User: Which surface does this antibody Fv cover on its target, a DUF2835 family protein from Gammaproteobacteria?

Target: MSNPGPAVSSIDVRLSIPAQEYLRLYQSGVANVSAVAVDGRRVQFPSRALRPFVTHQGVVGMFRLYLDEDNRLVNLVRV

Starting Fv: VH: EVQLLESGGDLIQPGGSLRLSCAASGVTVSLYLMSWVRQAPGKGLEWVSIIQIGGTTHYADSVKGRFTISRDNSKNTLYLQMHSLRAEDTAVYYCARSALFSGMDVWGKGTTVTVSS VL: DIVMTQSPSFLSASVGDRVTITCRASQGIDKYLAWYQQKPGKAPKLLIQAASTLQSGVPSRFSGSGSGTEFTLTISSLQPEDFATYYCQQNDDYPYTFGQGTKVEIK

Expert: It covers the N-terminal loop, an arginine-bearing helix and strands near the C terminus. Every structure and outcome here is computed rather than measured. Binder residues carry HC or LC for heavy or light chain, and unprefixed residues are the target's. Numbering runs sequentially along each chain, and the parent sequence is the best design so far.

User: True or false: the design with S to Y at HC position 102 binds about as well as the starting Fv.

Expert: False; it is predicted to bind better. In CDR-H3, serine touches only N3, whereas tyrosine lies against M1, N3 and P4. The broad ring probably helps by covering more of the N-terminal loop. This design becomes the parent sequence.

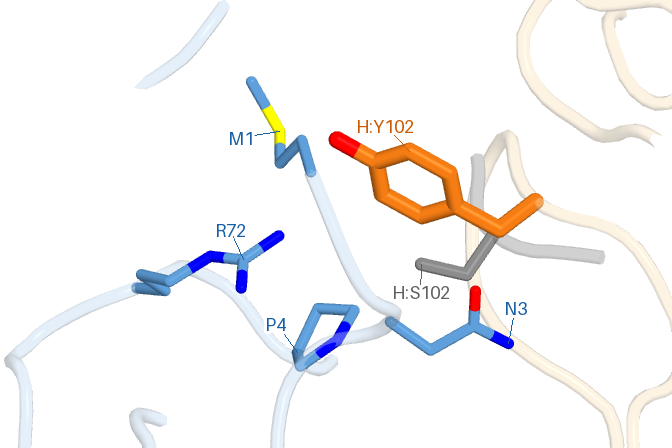
S to Y at HC position 102 near M1, N3, P4 and R72, with the old side chain gray, the new orange and target residues blue. Here and below, any dashes link polar atoms that lie close in one sampled model; only those that persist from model to model count as bonds in the text.

User: Do L to S at HC position 33 and F to I at HC position 101 improve the fit?

Expert: No, predicted binding worsens sharply. In the parent sequence, the leucine rests on V74 and N75, and the phenylalanine on R48 and A49. The variant cannot be placed reliably, so lost hydrophobic packing is only a guess, and neither substitution can be singled out.

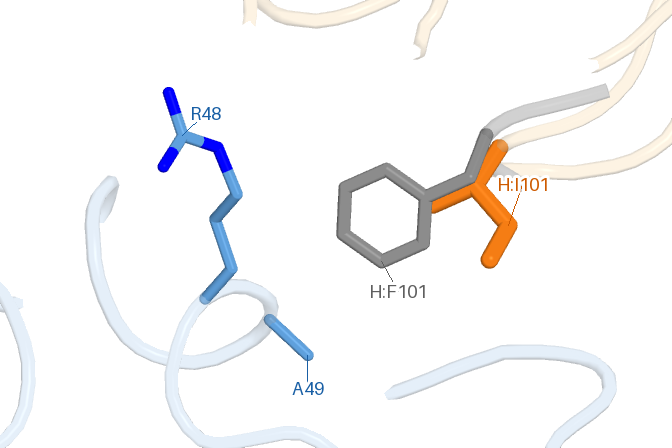
F to I at HC position 101, overlaid on the parent pose beside R48 and A49.

User: How would binding shift with D to Y at HC position 105?

Expert: It would likely weaken. Tyrosine keeps the aspartate's contact with N3 and adds packing and a hydrogen bond at P4. However, HC Y102 loses touch with N3 and HC G103 loses its hydrogen bond there, which may outweigh the gain.

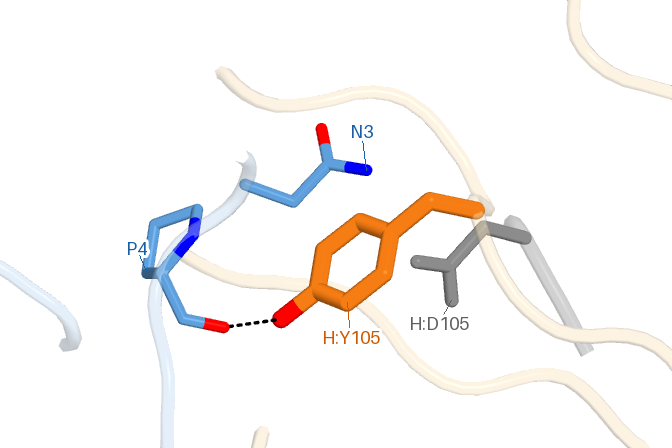
D to Y at HC position 105, beside N3 and P4.

User: If built, would a design with D to Y at LC position 30 and D to A at LC position 92 beat the parent sequence?

Expert: Probably not; it is predicted to fall short. LC position 30 trades R48 for A31. The alanine touches R48 but gives up the aspartate's salt bridges to R48 and R51, a plausible cost, although the two effects are not separated.

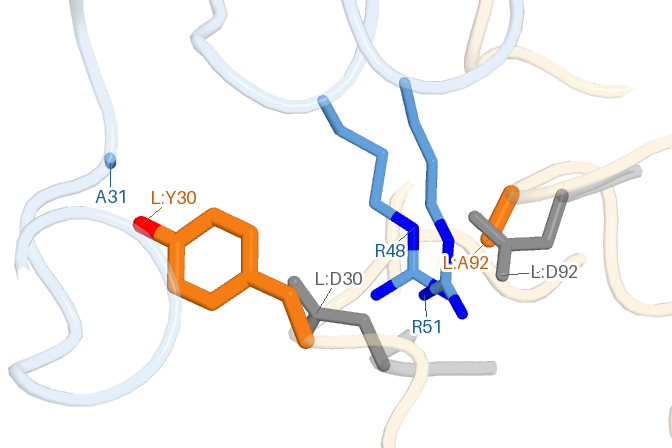
D to Y at LC position 30 and D to A at LC position 92, with A31, R48 and R51.

User: Is the design with Y to W at HC position 32 a stronger binder?

Expert: No, it is modelled as weaker. This CDR-H1 tyrosine lies on G5 and P6, and tryptophan also reaches P4. The hydrogen bond from HC G103 to N3 disappears, as does the contact of HC-partnering LC T53 with M1, suggesting that the larger ring disturbs the target's loop.

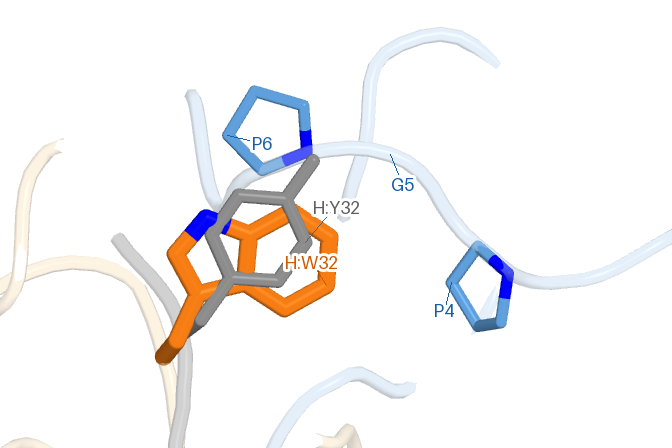
Y to W at HC position 32, beside P4, G5 and P6.

User: Does D to H at LC position 30 make this a weaker binder?

Expert: Yes, it is predicted to be weaker. Histidine meets Y26 instead of R48, and LC D92 loses its salt bridge to R48. A looser hold on that arginine may be responsible.

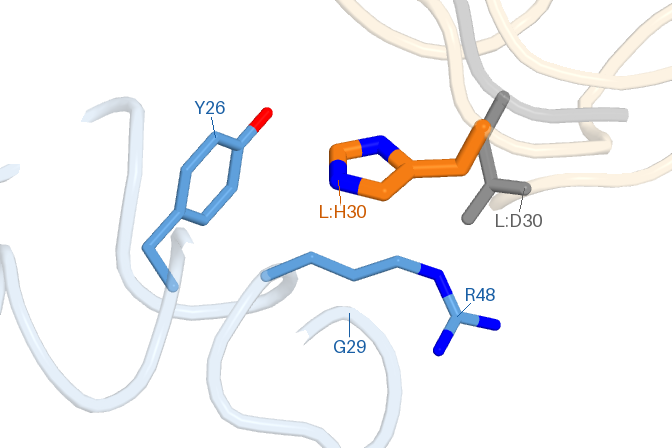
D to H at LC position 30, with Y26, G29 and R48.

User: True or false: I to L at LC position 29 plus D to F at LC position 30 leaves binding about the same.

Expert: False; computed binding improves. In CDR-L1, either residue at position 29 only grazes R48, while phenylalanine keeps the aspartate's R48 contact and adds A31. Aromatic rings pack well against arginine, though neither substitution is tested alone. Both join the parent sequence.

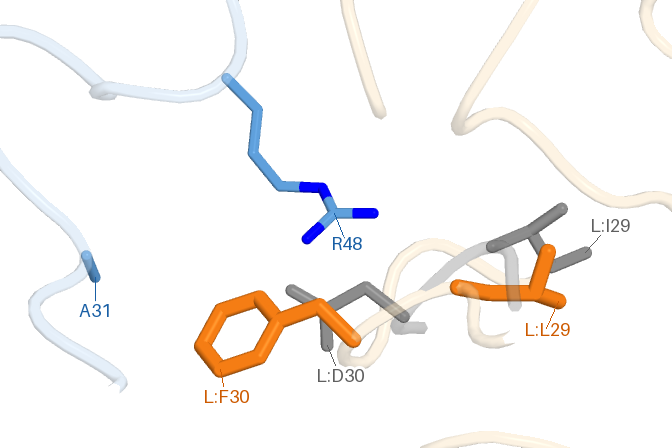
I to L at LC position 29 and D to F at LC position 30, with A31 and R48.

User: Does L to I at HC position 31 improve complementarity?

Expert: No, predicted binding is far worse. Both residues touch P6 and share a backbone hydrogen bond with A7. LC Q49 loses a hydrogen bond to M1, but the contacts do not explain so large a drop.

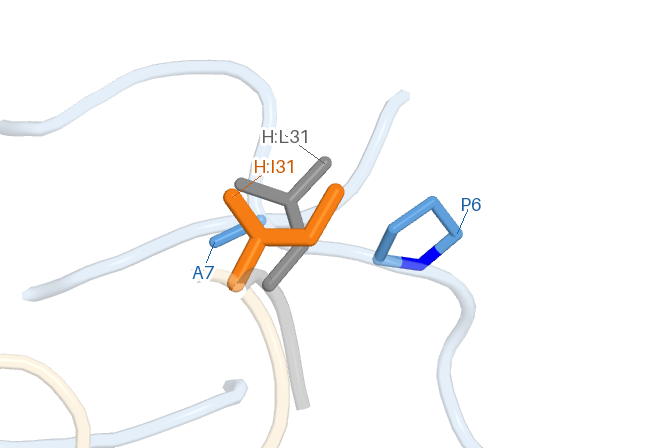
L to I at HC position 31, beside P6 and A7.

User: How would binding respond to G to V at LC position 28?

Expert: It is expected to weaken. Glycine and valine alike scarcely reach R48, and the contacts offer no clear cause.

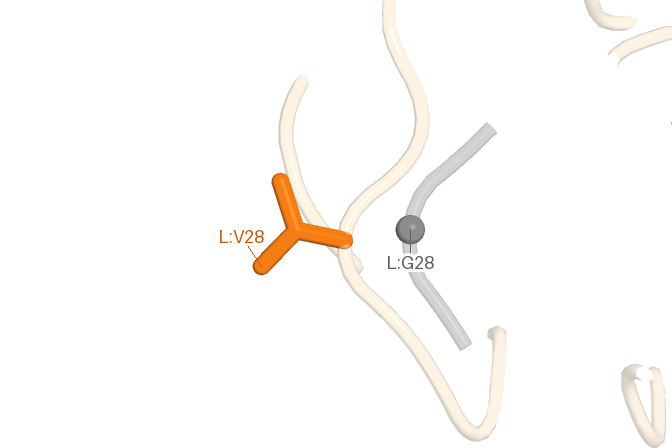
A close view of G to V at LC position 28.

User: Would L to N at HC position 31 with I to N at HC position 53 outperform the parent sequence?

Expert: Probably not; it is predicted to fall far short. HC position 31 keeps its contacts. At HC position 53, in CDR-H2, asparagine still touches Y66 and hydrogen-bonds to N75, but isoleucine's packing against V74 and N75 is gone. Polar amides may suit these sites poorly, though either substitution could be responsible.

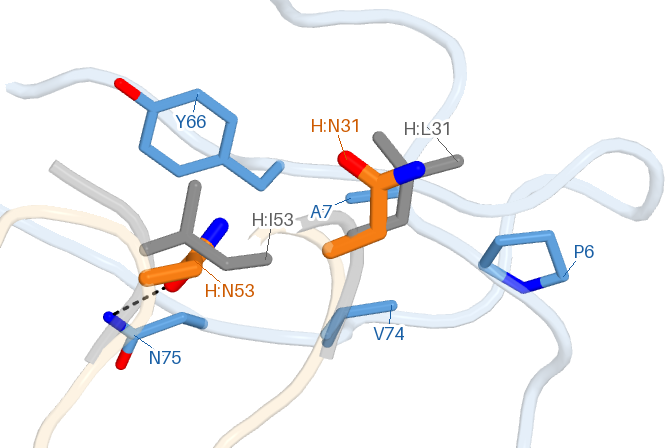
L to N at HC position 31 and I to N at HC position 53, with P6, A7, Y66, V74 and N75.

User: Does Y to R at HC position 32 give a stronger binder?

Expert: No, a weaker one in the predictions. Arginine retains the G5 and P6 contacts and adds hydrogen bonds to the backbone of P4 and G5. These may not repay the cost of confining a flexible, charged side chain.

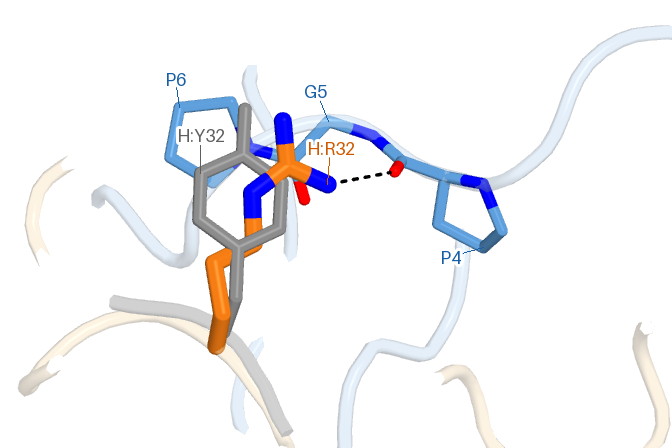
Y to R at HC position 32, beside P4, G5 and P6.

User: Do Y to S at HC position 32 and A to T at HC position 99 weaken binding?

Expert: Yes, modelled binding weakens. Serine leaves G5 and only brushes P6, while threonine touches N3 as alanine does. HC L31 also loses P6, and HC G103 its bond to N3. The pair probably loosens the grip on the N-terminal loop.

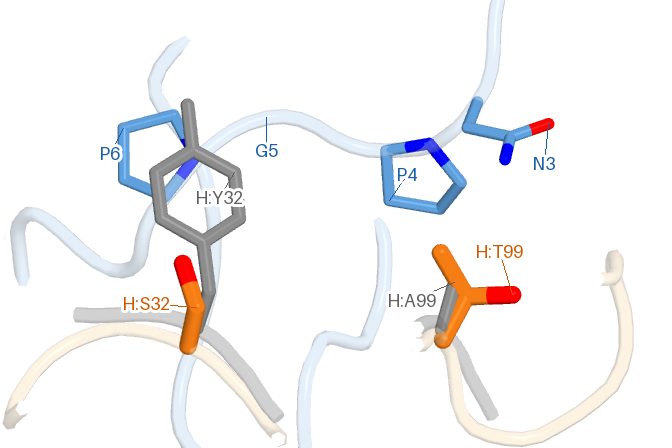
Y to S at HC position 32 and A to T at HC position 99, with N3 through P6.

User: True or false: Y to L at HC position 32 binds about as well as the parent sequence.

Expert: False; it is predicted to bind worse. Leucine keeps P6 but loses G5. Taken with tryptophan, arginine and serine, this suggests that tyrosine's particular size and flat shape suit the site.

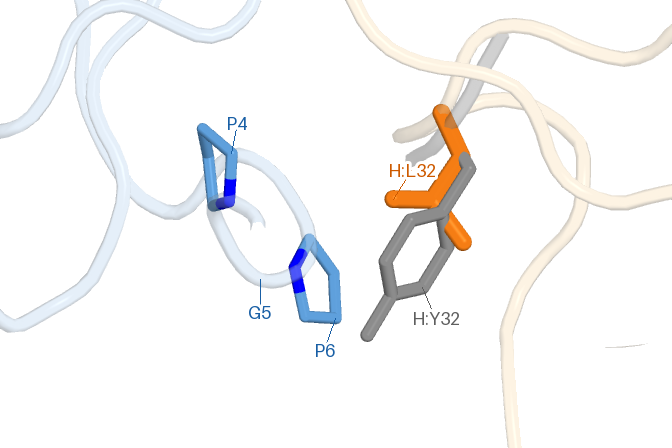
Y to L at HC position 32, beside P4, G5 and P6.

User: Does G to S at HC position 103 improve the interface?

Expert: No, predicted binding deteriorates greatly. The glycine backbone hydrogen-bonds to N3, whereas the variant has no dependable bound arrangement. CDR-H3 may need glycine's small size or backbone freedom here.

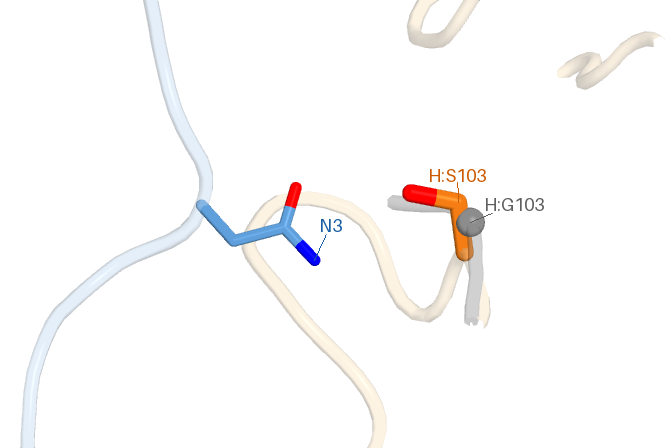
G to S at HC position 103, overlaid on the parent pose near N3.

User: How would binding shift with G to S at LC position 28 and D to N at LC position 92?

Expert: It would likely weaken a great deal. LC position 28 stays at the fringe of R48. In CDR-L3, asparagine offers a hydrogen bond to R48 in place of salt bridges to R48 and R51. Lost charge fits the earlier alanine result too, but both designs carry a second substitution.

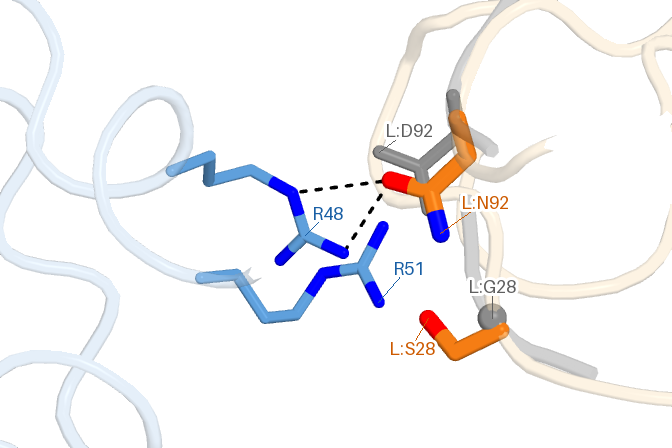
G to S at LC position 28 and D to N at LC position 92, with R48 and R51.

User: If built, would a design with I to V at HC position 53 beat the parent sequence?

Expert: Most likely yes, by prediction. Valine keeps the Y66 contact and backbone hydrogen bond to N75, and trades packing on V74 and N75 for A7. HC Q52 now meets N75, so a smaller nonpolar residue may let CDR-H2 settle better. The substitution is carried forward.

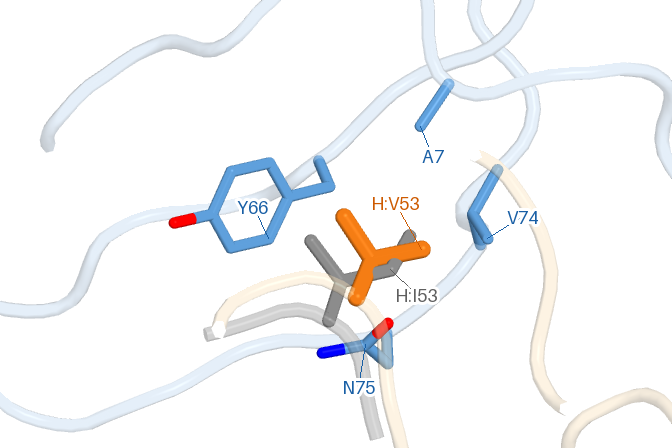
I to V at HC position 53, with A7, Y66, V74 and N75.

User: Is the design with L to A at HC position 33 and Y to L at LC position 32 stronger?

Expert: No, it is computed to be much weaker. Alanine loses V74 and hardly reaches N75, while the new leucine touches R48 as tyrosine does. Both designs that shrink HC L33 fare badly, hinting that its bulk matters, though neither isolates it.

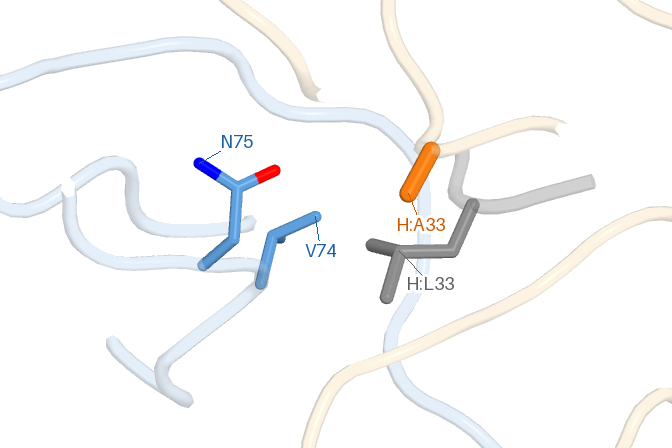
L to A at HC position 33, beside V74 and N75.

User: Which design is best overall, and what does this target want?

Expert: The best combines HC V53, HC Y102, LC L29 and LC F30. It has a confidently modelled interface and is predicted to bind far better than the starting Fv.

Its sequence: VH: EVQLLESGGDLIQPGGSLRLSCAASGVTVSLYLMSWVRQAPGKGLEWVSIIQVGGTTHYADSVKGRFTISRDNSKNTLYLQMHSLRAEDTAVYYCARSALFYGMDVWGKGTTVTVSS VL: DIVMTQSPSFLSASVGDRVTITCRASQGLFKYLAWYQQKPGKAPKLLIQAASTLQSGVPSRFSGSGSGTEFTLTISSLQPEDFATYYCQQNDDYPYTFGQGTKVEIK

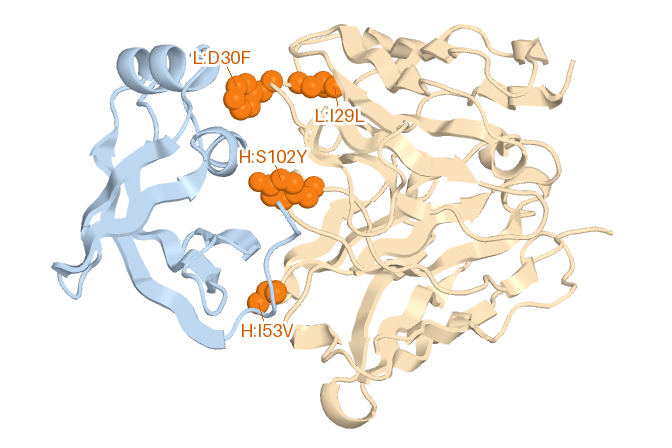
The final complex, with the target pale blue, the binder pale orange and substituted side chains as orange spheres.

Along the N-terminal loop, the predictions favor tyrosines at HC positions 32 and 102, with HC L31, HC G103 and HC D105 retained. Against the strands, they favor a compact nonpolar valine at HC position 53 and probably leucine's bulk at HC position 33. Around R48 and R51, paired substitutions point to an acid at LC position 92 and phenylalanine at LC position 30 alongside LC L29.

They argue against replacing HC G103 or LC G28, neutralizing LC D92, or exchanging well-fitted ring and nonpolar side chains for more polar ones, even when new hydrogen bonds appear.